# Designing a nanobody against a DUF2493 domain-containing protein

The target, a DUF2493 domain-containing protein: MRLVVTGGRDYCDTARIWAALDELHARRPVSVLIEGEARGVDARARVWAKRKGIAVDSYPADWSTGLGAGLQRNEAMVYMGNPDFGLVFPGGRGTAHMRQCLIRAGIPFEDVAP

The starting nanobody, numbered sequentially rather than by an antibody scheme: QVQLQESGGGLVQAGGSLRLSCAASGSILSLNENGWYRQAPGKEREFVAAIVDGGDTKYADSVKGRFTISRDNAKNTVYLQMNSLKPEDTAVYYCAVLDLDSLGKMYWGQGTQVTVSS

The two are predicted to dock like this:
Amino acid sequence: MRLVVTGGRDYCDTARIWAALDELHARRPVSVLIEGEARGVDARARVWAKRKGIAVDSYPADWSTGLGAGLQRNEAMVYMGNPDFGLVFPGGRGTAHMRQCLIRAGIPFEDVAP
Amino acid sequence: QVQLQESGGGLVQAGGSLRLSCAASGSILSLNENGWYRQAPGKEREFVAAIVDGGDTKYADSVKGRFTISRDNAKNTVYLQMNSLKPEDTAVYYCAVLDLDSLGKMYWGQGTQVTVSS
């Protein structure tokens, strides 16, 4: 499946992130990891995918466009990335926006408890 | 009602410094993305600097290394420290807030004039 991940820039619990990814991958094999190139969850999930030989589809924000570039990146991760499932780690309002993008697109997701 | 009030603009010689302030009503700044834009005569408004979600700072290439954005959450104020000013920095500077709860609605201040003489 195509898996999108999201979570806080300051969420740095690598063991928790990798454990959640391993558990999901065992139930539903991940073929592509979609992530937004932020620090925190995105960075650690990218490392996990590379270690597993899973393709990474990365969506960096274009900050030359100013405020809201991260929100535009979140929308692109859904409408261009075409995820089958989401894994939502704890985070701030940018993570909440990504979660809303999944809801609006009707994409199922799992919240990882804090 | 969100209100943004800029201050600290003025006339300065090239190579000089200014510090802009933007005071906001309520706690809008700490919960949202904050930034500075500028508009020179005859040009479109352009991005200058931002504090984005998660607290990271972003800068336009033309100001990197010279300008520093910061925020004082206790005072509900965002700042732009402008060093090594050039005549090309002459513009009206606008404080902006992106409200992450309102589908990305932008709020703007009235602007403050910065004039850099050669």
């Amino acid at each position: 499946m195509r898996l999108v991940v999201t979570g806080g820039r300051d969420y740095c619990d690598t063991a928790r992130i990798w454990a959640a990814l391993d558990e999901l991958h065992a139930r539903r094999p991940v073929s592509v990891l979609i992530e937004g190139e932020a620090r925190g969850v995105d960075a650690r999930a990218r490392v996990w995918a590379k270690r597993k030989g899973i393709a990474v589809d990365s969506y960096p924000a274009d900050w030359s466009t100013g405020l809201g570039a991260g929100l535009q990146r979140n929308e692109a991760m859904v409408y261009m990335g075409n995820p089958d499932f989401g894994l939502v780690f704890p985070g701030g309002r940018g993570t909440a926006h990504m979660r809303q993008c999944l809801i609006r697109a009707g994409i199922p997701f799992e919240d990882v408890a804090p | 009602q969100v209100q943004l009030q800029e201050s600290g603009g003025g006339l300065v010689q090239a190579g000089g410094s200014l510090r802009l302030s933007c005071a906001a009503s309520g706690s809008i700044l700490s919960l949202n993305e904050n930034g500075w834009y500028r508009q020179a005569p005859g040009k479109e408004r352009e991005f200058v600097a931002a504090i984005v979600d998660g607290g990271d700072t972003k800068y336009a290439d033309s100001v990197k290394g010279r300008f520093t954005i910061s925020r004082d959450n206790a005072k509900n104020t965002v700042y732009l420290q402008m060093n090594s000013l050039k005549p090309e920095d002459t513009a009206v500077y606008y404080c902006a807030v992106l409200d992450l709860d309102s589908l990305g609605k932008m709020y703007w201040g009235q602007g403050t004039q910065v004039t850099v003489s050669s």

Every structure and outcome here is predicted, and none is measured.

## The Arg93 and Leu67 patches on the target

The first candidate combines Asp53→Glu in the binder's CDR2 with Leu100→Phe in CDR3. Asp53 hydrogen-bonds to target Arg9 and Gly94, while Leu100 rests against target Leu71 and Arg93. Checked in silico, the pair looks like an upgrade and becomes the parent sequence, the basis for further mutations. Glu53 adds packing against target Gly92 and Arg93 and a hydrogen bond to the Arg93 backbone, while Phe100 keeps leucine's partners. Either the longer reach or the broad ring could explain the gain.

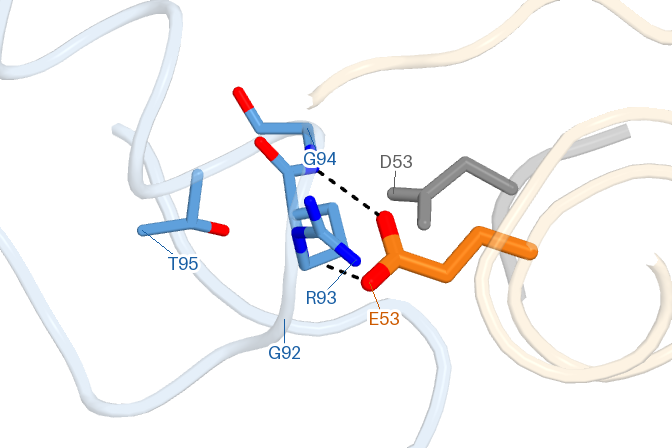
Asp53→Glu beside target Gly92, Arg93 and Gly94, with the old side chain gray, the new one orange and the target blue. In every panel, a dashed line is a polar contact in that particular model; some don't hold up in repeat predictions, and the text doesn't count them.

Next come Gly35→Glu in CDR1 and Leu98→Lys in CDR3. Gly35 grazes target Leu67, and Leu98 packs against it. Against the parent sequence, this candidate likely loses heavily on binding. No reliable pose emerges, perhaps because two charges are costly to bury beside a leucine.

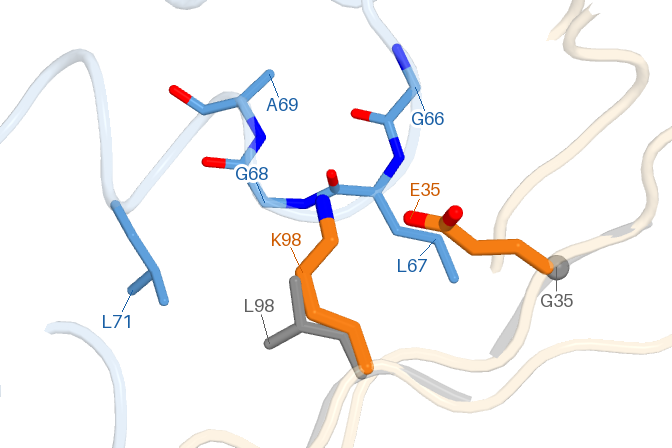
Gly35→Glu and Leu98→Lys, laid onto the parent's pose near target Leu67 and Gly68.

Leu31→Gly in CDR1 is paired with Leu103→Gly in CDR3. The Leu31 backbone hydrogen-bonds to target Arg93, whereas Leu103 has no lasting contact. Predicted affinity goes up, and both mutations join the parent sequence. Gly31 only brushes Arg93 and Gly103 finds no steady partner, so the contacts do not explain the gain.

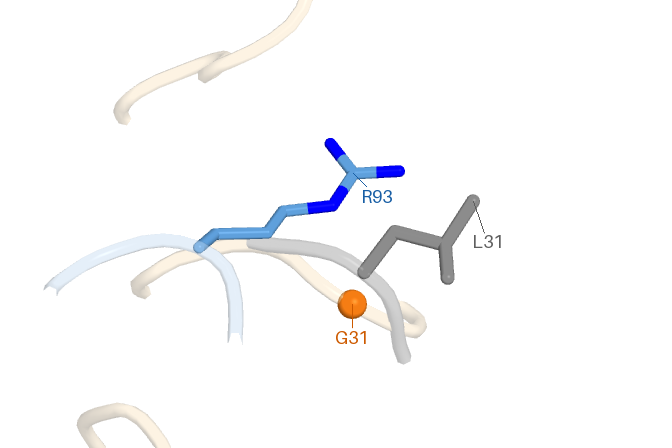
Leu31→Gly beside target Arg93.

## Around target Trp63 and Leu71

Gly35→Met changes the glycine near target Leu67, while Lys58→Val replaces a CDR2 side chain lying against target Trp63. This candidate is flagged as probably much looser than the parent sequence. It cannot be placed with confidence. Methionine may crowd the interface, or valine may cover the tryptophan less well than lysine's long carbon chain.

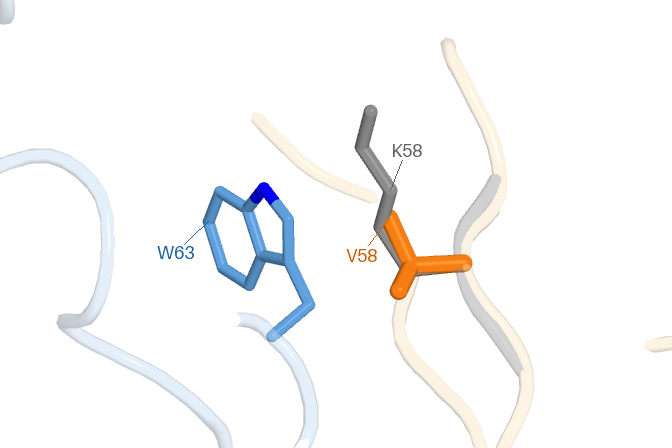
Lys58→Val, laid onto the parent's pose near target Trp63.

Val52→Ile alters another CDR2 contact with target Trp63, and Gly104→Asn changes a CDR3 position with no stable partner. In the predicted comparison, the advantage goes to the candidate, which becomes the parent sequence. Ile52 stays against Trp63, and Asn104 now reaches target Leu71. Either could help by burying more surface.

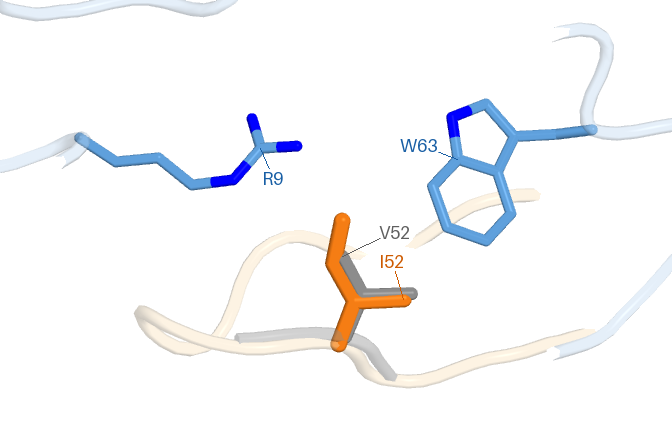
Val52→Ile beside target Arg9 and Trp63.

Phe100→Leu and Asp101→Asn change neighbors in CDR3. Phe100 covers target Leu71 and Arg93, and Asp101 forms a salt bridge with that arginine. In silico, this looks like a downgrade. Leu100 keeps both partners, Asn101 touches and hydrogen-bonds to Arg93, and the binder's Gly31 backbone bonds to it too. These neutral contacts may not repay the loss of the charge, the ring or both.

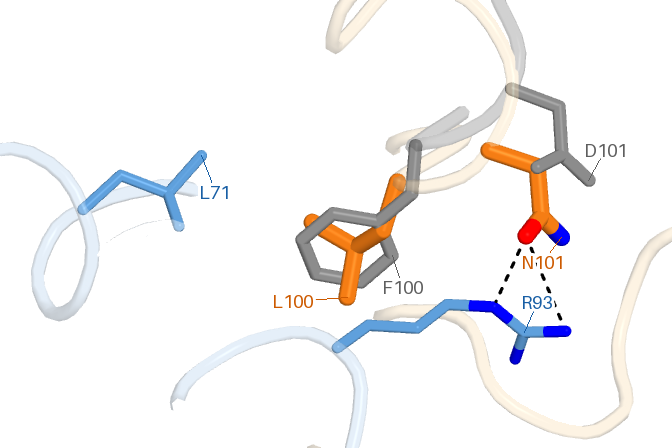
Phe100→Leu and Asp101→Asn beside target Leu71 and Arg93.

## The binder's CDR loops and their margins

Glu33→Arg in CDR1 comes with Asp56→Phe in CDR2. Glu33 touches target Trp63 and hydrogen-bonds to the target's Gly68 backbone, while Asp56 forms salt bridges with target Arg9 and Arg39. Against the parent sequence, the pair is predicted to lose by a wide margin. There is no trustworthy pose, but a plausible cause is that neither new side chain can accept hydrogen bonds or pair with arginine as a carboxylate does.

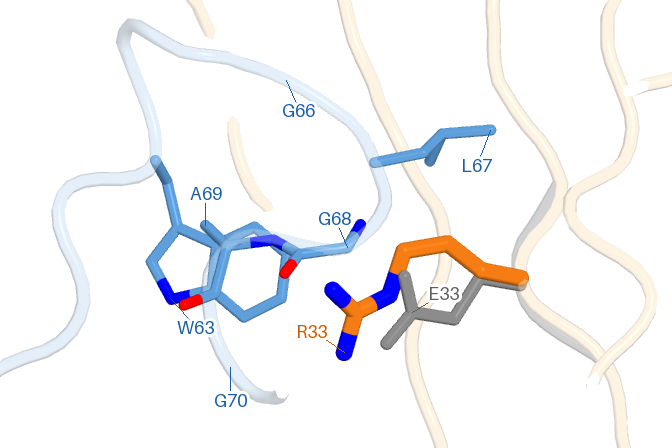
Glu33→Arg, laid onto the parent's pose near target Trp63 and Gly68.

Leu29→Ile in CDR1 and Lys105→Arg in CDR3 replace residues with no persistent target contact. Predicted affinity stays about the same, and the parent sequence is kept. The new residues also make no steady contact, which probably explains why these conservative swaps matter little.

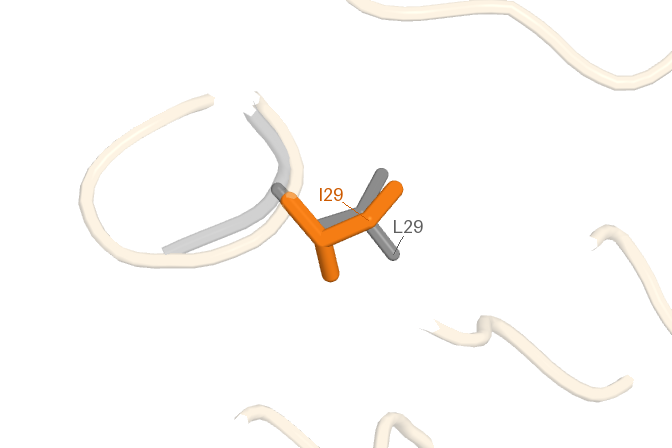
Leu29→Ile, with no target residue near enough to draw.

Phe100→Gly and Asn104→Gln change two residues that rest on target Leu71, with Phe100 also covering target Arg93. The prediction flags this candidate as probably looser. Gln104 still meets Leu71, but Gly100 merely skims Arg93. Losing the ring's packing is the likelier cause, despite a new hydrogen bond from binder Asn32 to that arginine.

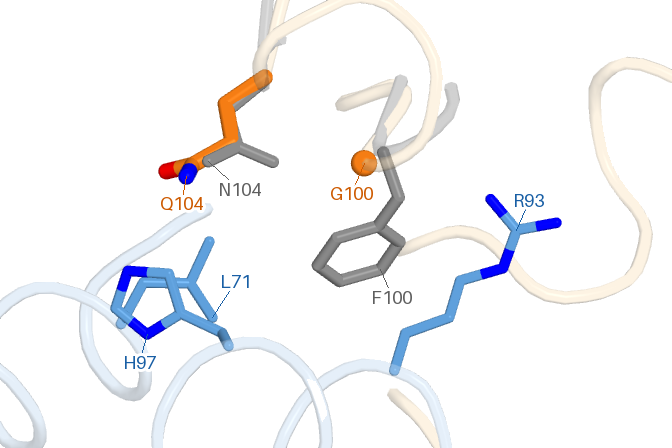
Phe100→Gly and Asn104→Gln beside target Leu71, Arg93 and His97.

In CDR2, Ile52→Tyr changes a contact with target Trp63, and Gly54→Asp changes a residue whose backbone bonds to target Arg39. On modelled binding, the advantage goes to the parent sequence. Tyr52 keeps Trp63 and bonds to the target's Gly66 backbone, while Asp54 trades the Arg39 bond for a salt bridge with target Arg9. Other contacts come and go, and notably binder Glu33 and Phe47 both leave Trp63. The new polar contacts may therefore come at the expense of the surrounding fit.

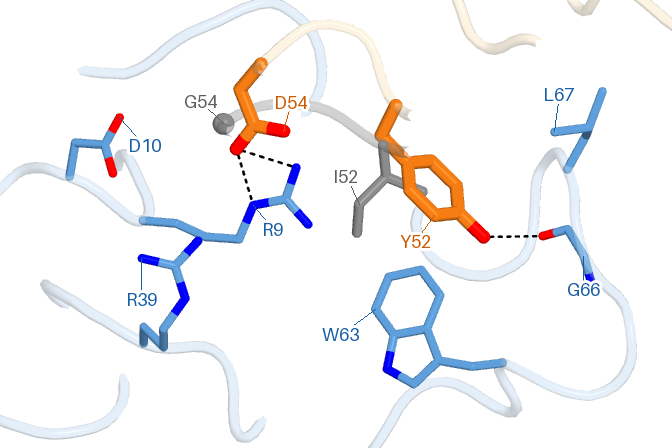
Ile52→Tyr and Gly54→Asp among target Arg9, Arg39, Trp63 and Gly66.

## The target's arginines

Gly35→Ser changes the position beside target Leu67, and Asp56→Tyr replaces the partner of target Arg9 and Arg39. Checked computationally, this looks like a major downgrade. The nanobody adopts a different pose, with Tyr56 against target Trp18 and Ser35 lacking a steady contact. The salt bridges may help fix the original orientation, although serine could share the blame.

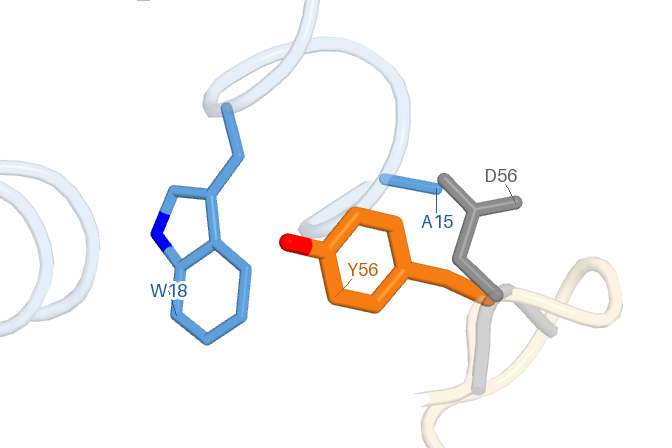
Asp56→Tyr near target Ala15 and Trp18, with the parent laid onto the candidate's pose.

Asp56→Asn changes the same salt-bridging residue, now with Lys58→Leu at the contact with target Trp63. Against the parent sequence, this candidate is expected to lose badly. Leu58 still touches Trp63, but Asn56 keeps only a hydrogen bond to target Arg39, and binder Gly54 loses its own. Asparagine is close to aspartate in shape, which suggests that charge matters here, though the accompanying mutation prevents a clean test.

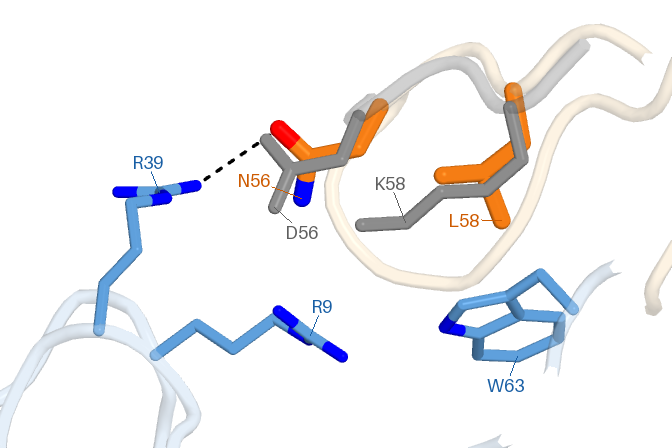
Asp56→Asn and Lys58→Leu beside target Arg9, Arg39 and Trp63.

Phe100→Asn and Asp101→Glu revisit the ring on target Leu71 and Arg93 and the salt bridge beside it. Predicted affinity goes down. Glu101 preserves the bridge and new hydrogen bonds form nearby, but Asn100 misses Leu71 and binder Glu53 stops packing against Arg93. With the charge retained, poorer packing is a reasonable explanation.

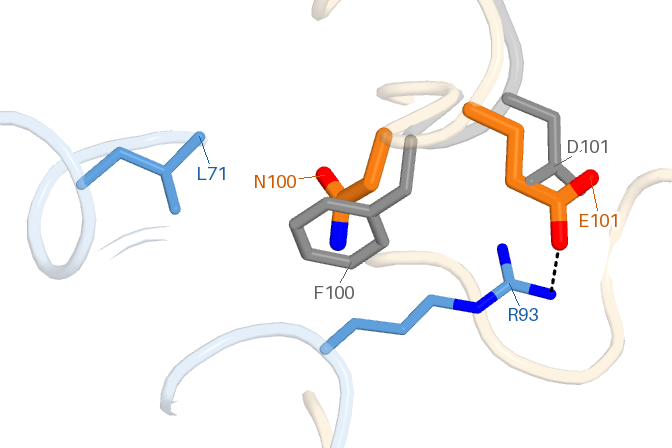
Phe100→Asn and Asp101→Glu beside target Leu71 and Arg93.

## The target stretch from Trp63 to Gly68

Lys58→Thr and Leu98→Arg replace residues lying against target Trp63 and Leu67, respectively. The pair is flagged as probably far looser in the model. Both contacts survive, and Arg98 also reaches target Gly68, so the contacts alone do not explain the drop. Burying a charge beside Leu67 may be costly, or threonine may cover Trp63 poorly.

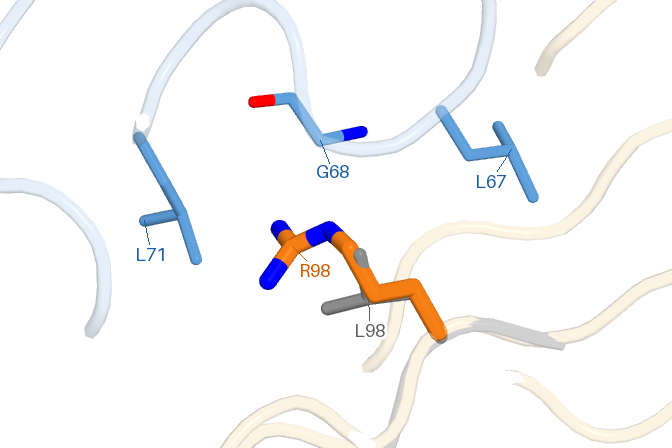
Leu98→Arg beside target Leu67, Gly68 and Leu71.

Gly35→Ser now accompanies Met106→Leu in CDR3. Gly35 lightly touches target Leu67, and Met106 presses against it. The predicted advantage lies with the parent sequence. Both new residues pack against Leu67, so the trouble may be shape: serine takes more room than glycine, and branched leucine is less adaptable than methionine.

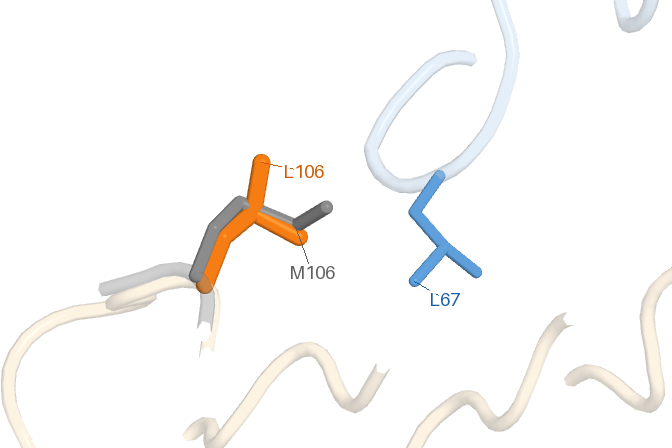
Met106→Leu beside target Leu67.

Asn32→Gly changes a CDR1 residue that grazes target Arg93, while Ile52→Ala shortens a contact with target Trp63. In silico, this looks like a steep downgrade. Neither new residue holds a contact, binder Phe47 leaves Trp63, and binder Gly54 loses its bond to target Arg39. Isoleucine's bulk may support its neighbors, though an added glycine could also loosen CDR1.

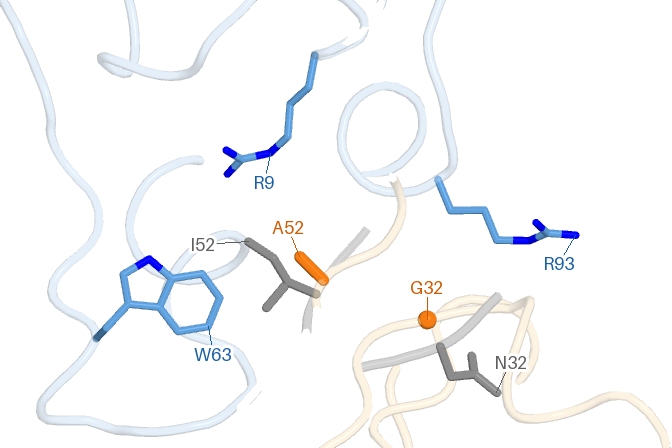
Ile52→Ala and Asn32→Gly with target Arg9, Trp63 and Arg93.

Leu98→Gln and Asp101→Gln alter the packing against target Leu67 and the salt bridge with target Arg93. Against the parent sequence, the pair likely loses on computed binding. Gln98 keeps Leu67 and bonds to the target's Gly68 backbone, but Gln101 hardly reaches Arg93. The missing bridge, a polar group beside leucine, or both may be responsible.

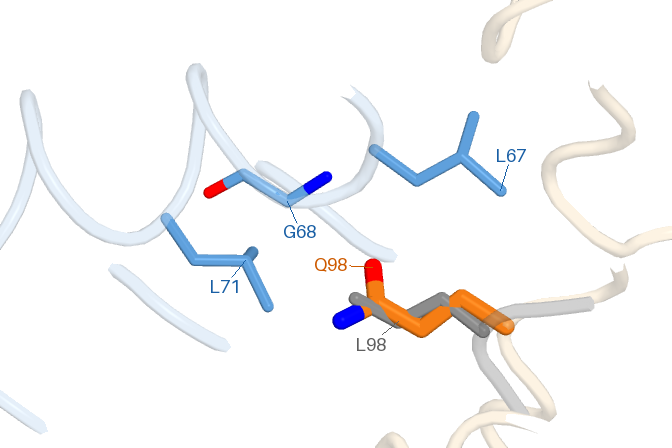
Leu98→Gln beside target Leu67, Gly68 and Leu71.

## The whole interface

The best design carries Leu31→Gly, Val52→Ile, Asp53→Glu, Leu100→Phe, Leu103→Gly and Gly104→Asn. It is predicted to bind far better than the starting nanobody, with a confidently modelled interface.

Its sequence: QVQLQESGGGLVQAGGSLRLSCAASGSILSGNENGWYRQAPGKEREFVAAIIEGGDTKYADSVKGRFTISRDNAKNTVYLQMNSLKPEDTAVYYCAVLDFDSGNKMYWGQGTQVTVSS

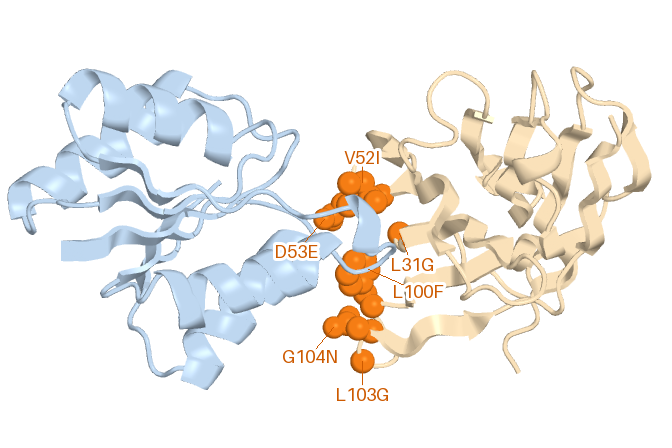
The final complex, with the target pale blue, the binder pale orange and side chains that differ from the start as orange spheres.

Because the mutations come in pairs, each position's preference is an inference. The predictions favor acidic side chains facing the target's arginines: binder Asp56 at Arg9 and Arg39, and binder Asp101 and Glu53 around Arg93.

They also favor well-fitted packing on the target's hydrophobic residues. Target Trp63 takes the binder's medium-sized Ile52 and long Lys58, alongside Phe47 and Glu33, which also bonds to the target backbone. Target Leu67 takes the binder's nonpolar Leu98 and Met106 and framework Tyr37, with Gly35 leaving room. Target Leu71 takes the binder's aromatic Phe100, with Asn104 alongside.

The predictions argue against removing the acids at binder positions 33, 56 and 101, enlarging Gly35, placing charged or polar groups at 98, shortening 58 or 100, and making 52 much smaller or larger. They favor keeping these charge pairs and this packing over trading them for extra hydrogen bonds.